# Mutating a minibinder against a DUF6423 family protein

The starting design is a 68-residue minibinder that lays two helices across the strands of its target, a DUF6423 family protein from Bacillaceae. All structures and binding effects described here are computed; none are measured.

Target sequence: MRANDIHMGAAIDEKNRVILVTGCIDRNDHTIILKVPVPSNGEWTVIKAEVNITDEPWIAWQINLGEGTTIVEKDKQPELLMSKNFNNSRYLRDKNTVVFYSGGEDKDKSEVRPGDAILKYVKVNIENKIFTGSHNRLTSRHGASNFINTMLTNGDFGKQFPKIEIIAPVTKINEPDKNF

Starting binder: LFAKSLPKPLLSVIKRYYAAVFLGQPVEGLRIEAEDVAEIADPERRARFRRGHARLAELLKEVIDDFS

Co-folded model of the target and the binder:
Amino acid sequence: MRANDIHMGAAIDEKNRVILVTGCIDRNDHTIILKVPVPSNGEWTVIKAEVNITDEPWIAWQINLGEGTTIVEKDKQPELLMSKNFNNSRYLRDKNTVVFYSGGEDKDKSEVRPGDAILKYVKVNIENKIFTGSHNRLTSRHGASNFINTMLTNGDFGKQFPKIEIIAPVTKINEPDKNF
Amino acid sequence: LFAKSLPKPLLSVIKRYYAAVFLGQPVEGLRIEAEDVAEIADPERRARFRRGHARLAELLKEVIDDFS
């Protein structure tokens, strides 16, 4: 009997320095600690696509980046930090925390509903050959306006949640030109 | 602005992933694959997974179209 339906996997393109993470998430009141082993340190672009299989919409998304994983910046701004789903993103540098949220009246840009997927892009620097992020989803059951402000100002959301650690299985994306 | 900031190497990876997963053979190790649906015991979660997989294809196609 499975205890959860949190399924995560990673595909890595080492030449282009891209990590593609895909999966699904079955709960909202647990912190998901995702670890993705990478073949080398340095700058990586991370694409994350997660399907919402919970029964609640996600109205914001928080990632506390782990030790050795930070956002790449140019001119004191994230070089790449955005989502297809949310119209705002912020890097809380002092907390090493990323928040995706919508401040808006557009419901298509304000939530990721059950049976929908979130698509996010971040450029990170990795120093210990592991991408690490602790992920929390905000839903309406969390008193949304207060929790969004907490996420934006200090990153305290989800500190009392039980934690589930996922070490993603990794596959390299290979060129199909080996004929010999 | 979003459309103009996506790096070209990222677009290449997105196109390859889309082609492999939604137009051909899935890339091993990725969890958004039709074969993973059978491992989700709860029928409501399975249905959400199926919709989300289809929705992801739409989102990736939009990115490809926006940046091509």

The binder's first helix rests on a largely hydrophobic surface that includes target V18, L20 and I47, while the second runs past target I53, A49 and L119. Around these patches, salt bridges reach target D5, D13, D26, K84 and D116. Each mutant is made from the running best and compared with it, beginning with this design.

1. Binder F2 sits in a loop against target M82, K84 and Y121. Does F to D at position 2 damage the interface? Prediction: Yes, binding likely suffers badly, and the mutation is dropped. The aspartate only grazes target N4, and the binder shifts, pulling its L10 off target T45 and I47. A small, charged group is probably a poor substitute for a ring on this greasy patch.

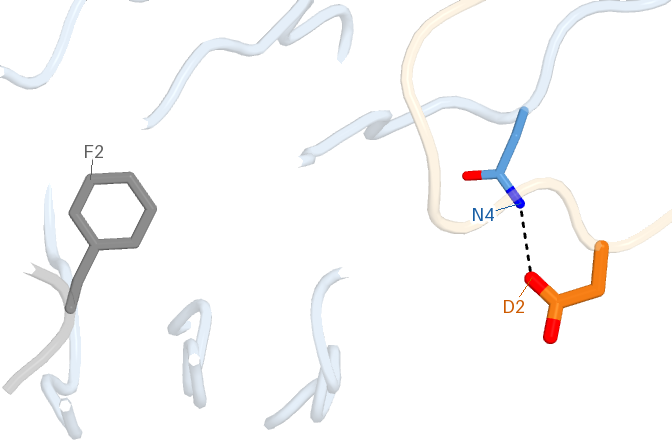
F to D at position 2, with the old side chain in gray, the new one in orange and target N4 in blue. Dashes in these pictures mark polar contacts in a single prediction; the discussion ignores those that don't recur across predictions.

2. In the second helix, binder R48 hydrogen-bonds to the backbone of target I53 and lies against I53, T54, D55, P114 and G115. How would affinity compare after R to Y at position 48? Prediction: Lower than the running best. Tyrosine still meets target I53, P114 and G115, but loses the hydrogen bond and the other neighbors. The rigid, neutral ring apparently cannot replace a flexible, positive side chain.

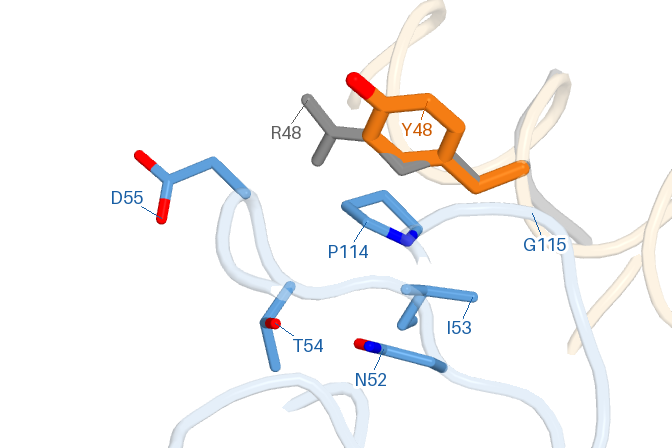
R to Y at position 48, with target I53, T54, D55, P114 and G115.

3. Binder I14, in the first helix, touches target I47, and binder I40, in a loop, touches target D5. Does a mutant with I to Q at position 14 and I to E at position 40 retain less affinity? Prediction: Yes, much less. Both new side chains make only glancing contact, and the first helix loses some packing. Lost hydrophobic surface and an added acid near target D5 could each contribute.

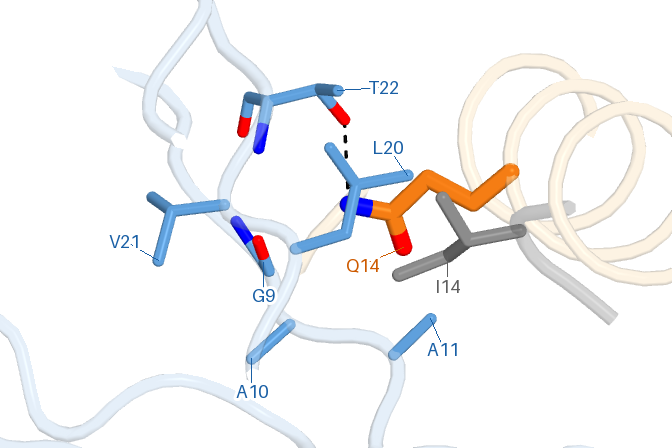
I to Q at position 14, with target G9, A11, L20 and T22.

4. Binder loop residue E28 has no lasting partner, while R55 in the second helix forms a salt bridge with target D116. Do E to N at position 28 and R to E at position 55 harm the interface? Prediction: Yes, binding likely suffers. Binder N28 remains unengaged, and E55 puts a negative charge beside target D116. Repulsion is a plausible cause, though the two mutations are not separated.

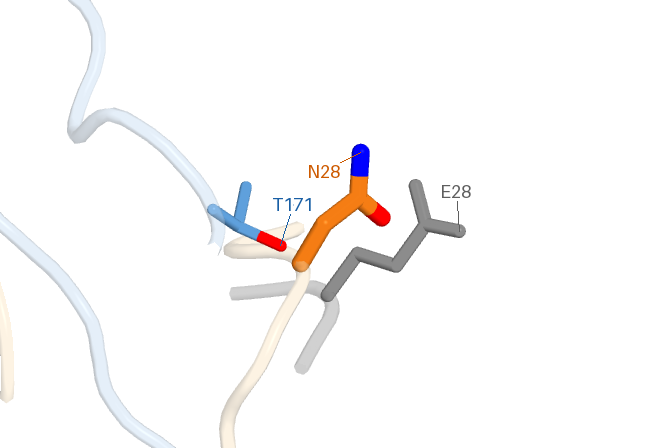
E to N at position 28, with target T171.

5. Binder R16, on the first helix, pairs with target D13 and leans on I173. Imagine changing only R to V at position 16: how would affinity compare? Prediction: Lower than the running best. Valine just brushes target F180, and the binder shifts. The likely cost is the salt bridge, which a short, uncharged side chain cannot make.

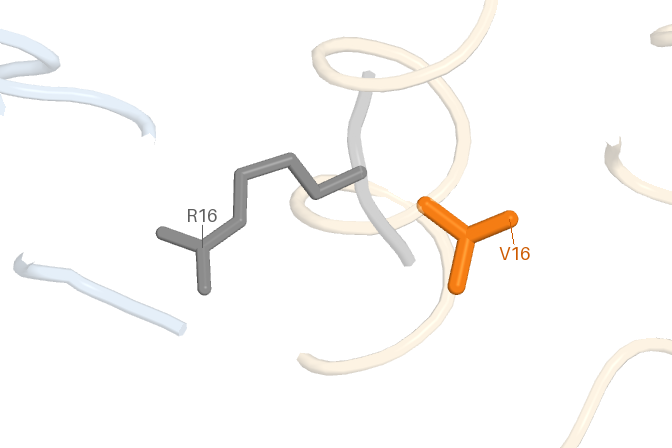
R to V at position 16 of the binder.

6. Near the end of the second helix, binder D66 forms a salt bridge with target K84. Does D to E at position 66 leave less affinity? Prediction: No, about the same, so the starting design stays. The longer acid finds no steady partner, which suggests that this peripheral bridge contributes little.

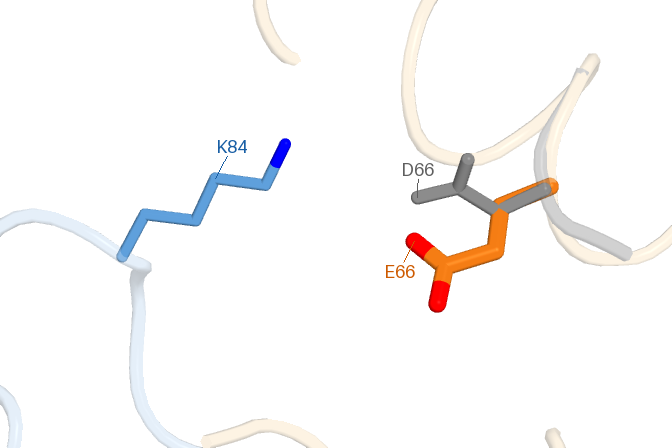
D to E at position 66, with target K84.

7. Binder loop residue G29 grazes target T171, and L60 in the second helix rests on target L119. Do G to N at position 29 and L to I at position 60 damage the interface? Prediction: Yes, binding likely weakens. Binder N29 has no stable contact, and I60 leaves target L119, only skimming A49 as the pose shifts. Isoleucine branches closer to the backbone and may fit less well, but either mutation could be responsible.

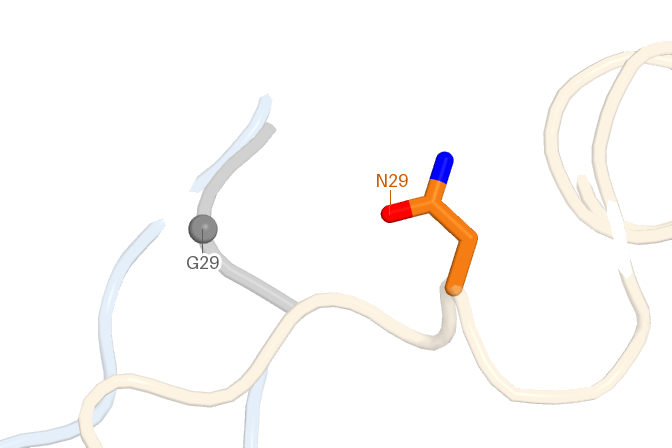
G to N at position 29 of the binder.

8. Binder E28 makes no steady contact, and L56 in the second helix touches target A49. How would a version with E to Q at position 28 and L to M at position 56 compare? Prediction: Higher affinity, making this the running best. In a shifted pose, binder M56 spreads over target T22, G23, A49 and V51, while Q28 lightly touches target T171. Flexible methionine may fill the space above these small residues, although the gain belongs to the pair.

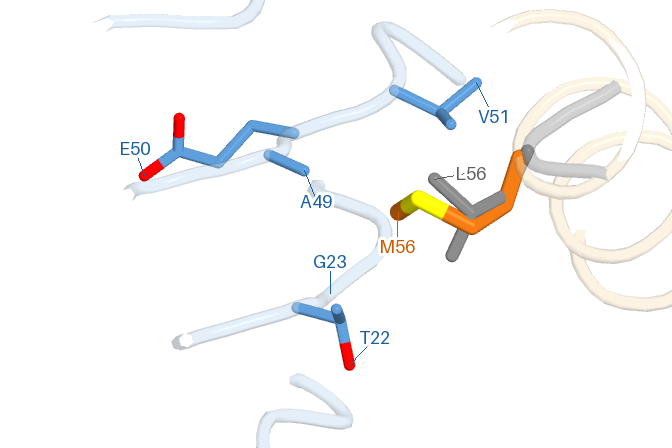
L to M at position 56, with target T22, G23, A49, E50 and V51.

9. Binder Q28 has only that light contact with target T171. Does Q to E at position 28, with M56 kept, leave less affinity? Prediction: Yes, far less. The glutamate has no steady partner, and the binder adopts a different pose. Glutamine therefore appears to matter in this background, though its local contacts do not explain so large an effect.

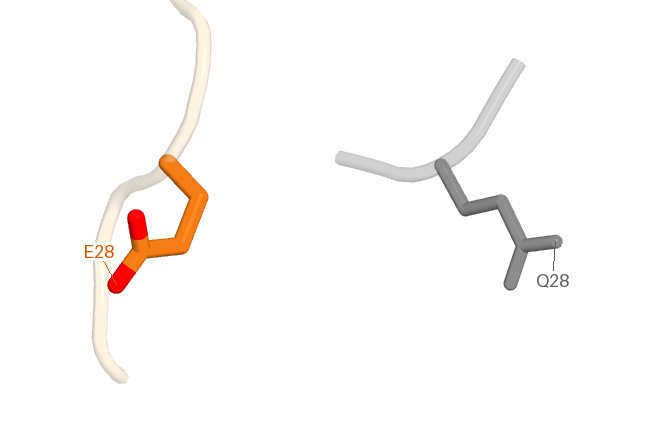
Q to E at position 28 of the binder.

10. Binder V13, in the first helix, sits on target D13, V18 and L20; binder R55 touches target V51 and pairs with D116. Do V to M at position 13 and R to K at position 55 hurt the interface? Prediction: No, binding likely holds, but neither is carried forward. Methionine additionally reaches target A11 and I12, and lysine keeps the D116 bridge. Each preserves the character of its site, which probably explains the tolerance.

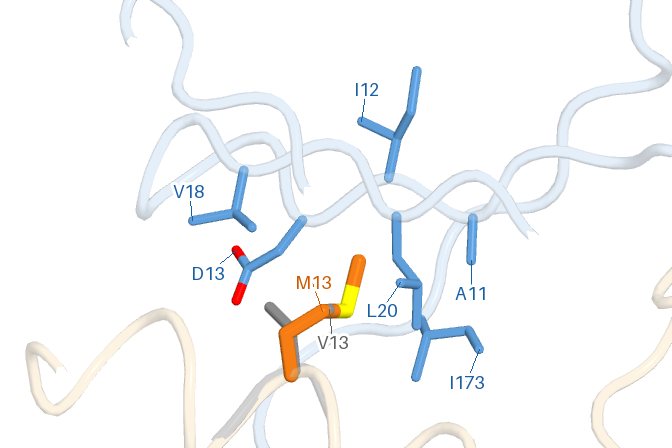
V to M at position 13, with target A11, I12, D13, V18 and L20.

11. Binder R16 pairs with target D13 and contacts I173 and E175, while binder M56 covers target T22, G23, A49 and V51. What happens to affinity with R to S at position 16 and M to I at position 56? Prediction: It falls far below the running best. Serine loses all steady contact, and isoleucine meets target A49, V51 and A117 but misses T22 and G23. Both the lost bridge and the shorter reach may contribute.

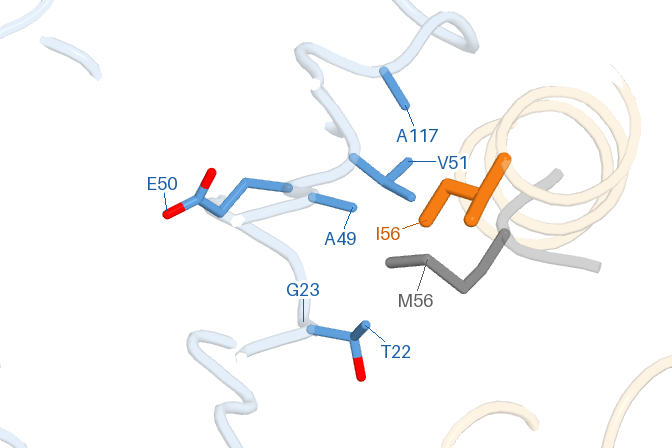
M to I at position 56, with target T22, G23, A49, V51 and A117.

12. In the running best, binder R48 forms a salt bridge with target D26 and touches I53. Does the mutant with R to K at position 48 retain less affinity? Prediction: No, roughly the same, and arginine stays. Lysine preserves both interactions. Taken with the tyrosine mutant, this suggests that the site favors a flexible, positive side chain.

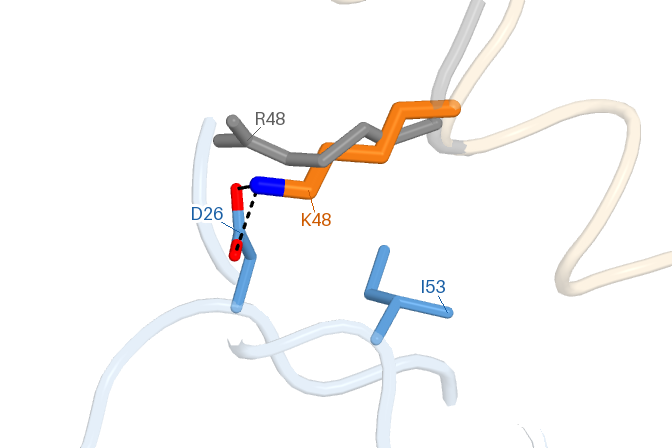
R to K at position 48, with target D26 and I53.

13. Binder V37 lies in a loop, just within reach of target H7. Does V to P at position 37 damage the interface? Prediction: No, it likely benefits binding, and the mutant becomes the running best. Proline settles against target H7 and the pose shifts. Binder L30 now meets target A11 and D13, and binder R31 makes a backbone hydrogen bond with target I12, although binder R16 lets go of target I173 and E175. Proline may stiffen the loop in a shape that aligns the preceding segment with the target's strand.

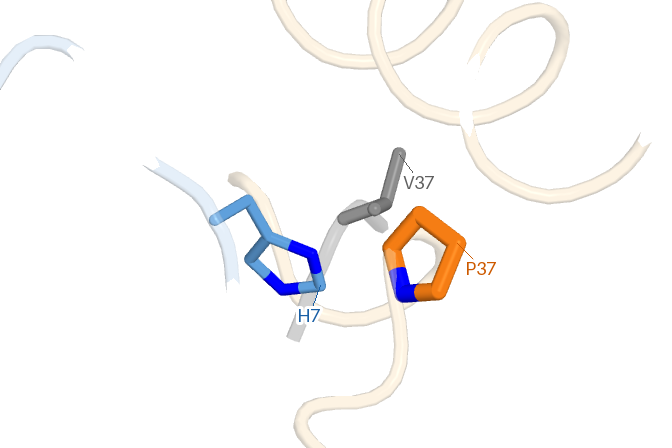
V to P at position 37, with target H7.

14. Binder L10, in the first helix, nestles among target V18, T45, I47 and Y121. Binder loop residue E35 pairs with target R2 and hydrogen-bonds to H7 and M8. How would affinity compare with L to V at position 10 and E to K at position 35? Prediction: Comparable, leaving the running best unchanged. Valine keeps target I47 and Y121; lysine loses the salt bridge but still touches target H7 and retains the backbone pairing with M8. That pairing, and new contacts elsewhere with target M8, may cushion the losses.

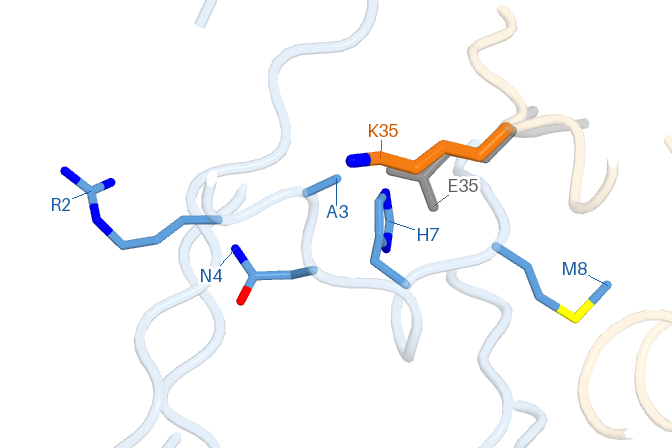
E to K at position 35, with target R2, H7 and M8.

15. Binder G29 now skims target I12 and D13. Does G to N at position 29, on its own, leave less affinity? Prediction: No, about the same, and glycine stays. Asparagine only brushes target D13. This points toward position 60 as the problem in mutant 7, although the background and pose have since changed.

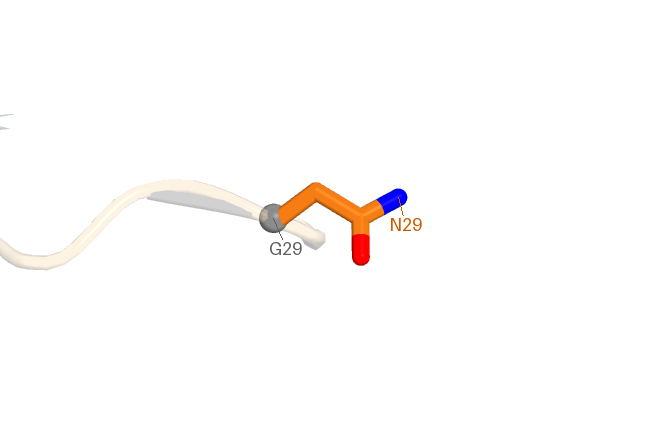
G to N at position 29 in the binder's loop.

16. In the second helix, binder F49 lies against target I6, H7, C24, D26 and I53. Does F to Y at position 49 harm the interface? Prediction: No, binding likely holds, and the running best stands. Tyrosine keeps most of the packing and adds hydrogen bonds to target D26 and the backbone of D5. Those bonds may merely repay the cost of taking its hydroxyl out of water.

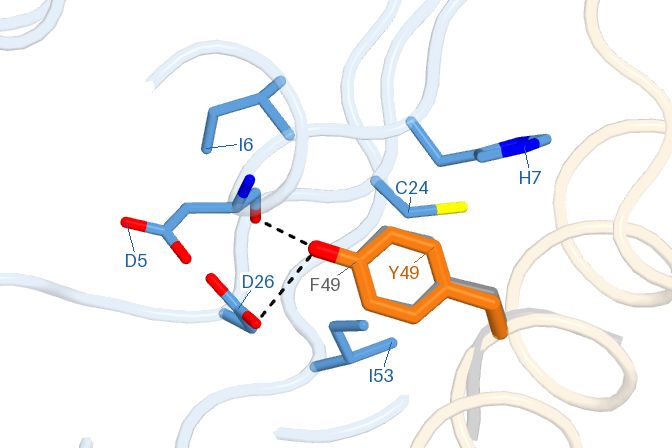
F to Y at position 49, with target D5, H7, C24, D26 and I53.

17. Binder L10 occupies the patch around target I47. Binder R31, in a strand, pairs its backbone with target I12, forms a salt bridge with E14 and touches T171. Imagine L to V at position 10 together with R to T at position 31: how would affinity compare? Prediction: Roughly unchanged, and neither is kept. Valine touches only target I47, and threonine keeps only the backbone bond. The main chain at position 31 seems more important than its side chain.

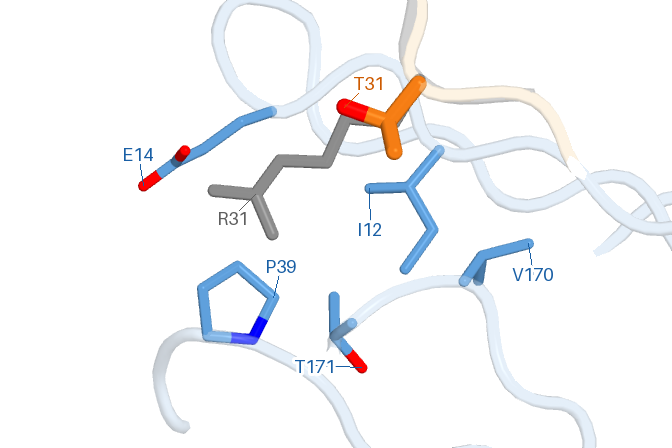
R to T at position 31, with target I12, E14 and T171.

18. Binder L10 contacts target V18, T45, I47 and Y121. Does the mutant with L to Q at position 10 retain less affinity? Prediction: No, about the same, so leucine stays. Glutamine still lies against target T45 and I47, and binder V63 picks up target L119. As the valine mutants also suggest, this pose seems not to depend on leucine's full packing.

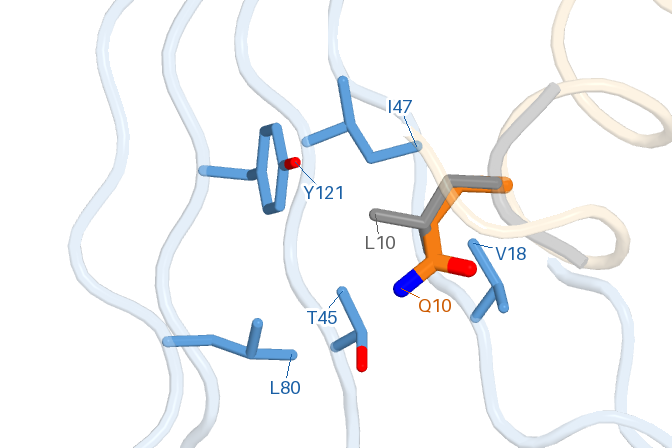
L to Q at position 10, with target V18, T45, I47 and Y121.

The best design overall is mutant 13, which carries E to Q at position 28, V to P at position 37 and L to M at position 56. It is predicted to bind far better than the start, and its interface is modelled with confidence.

Final binder: LFAKSLPKPLLSVIKRYYAAVFLGQPVQGLRIEAEDPAEIADPERRARFRRGHARMAELLKEVIDDFS

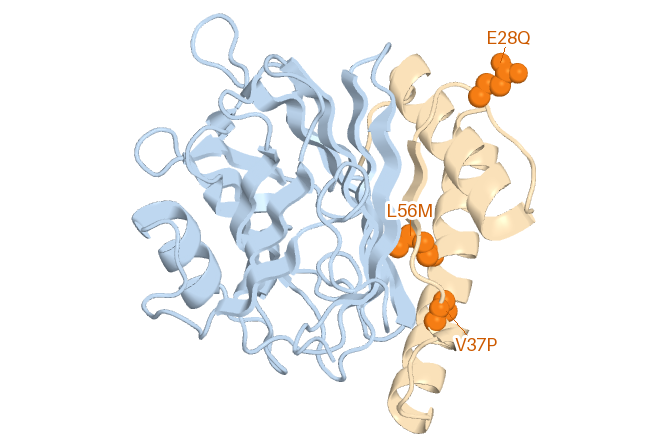
The final complex, with the target in pale blue, the binder in pale orange and the side chains that differ from the start as orange spheres.

So what does this target want? The predictions favor hydrophobic cover for its strands: binder F2 on the patch around target M82, an aromatic ring at 49 near target C24 and I53, and methionine at 56 reaching target T22 and G23, accompanied by glutamine at 28. They also favor proline at 37, with binder residues 31, 33 and 35 pairing their backbones with target I12, A10 and M8. Long, positive side chains suit the acidic rim: arginine at 16 for target D13, and arginine or lysine at 48 and 55, near target D26 and D116.

The predictions argue against aspartate at binder position 2, glutamate at 28, valine at 16 and tyrosine at 48. Paired mutations also cast suspicion on polar replacements at 14 and 40, serine at 16, an acid at 55, and isoleucine at 56 or 60. Positions 10, 13, 29, 31, 35 and 66 each tolerate a change in at least one background, and extra contacts alone do not guarantee higher predicted affinity.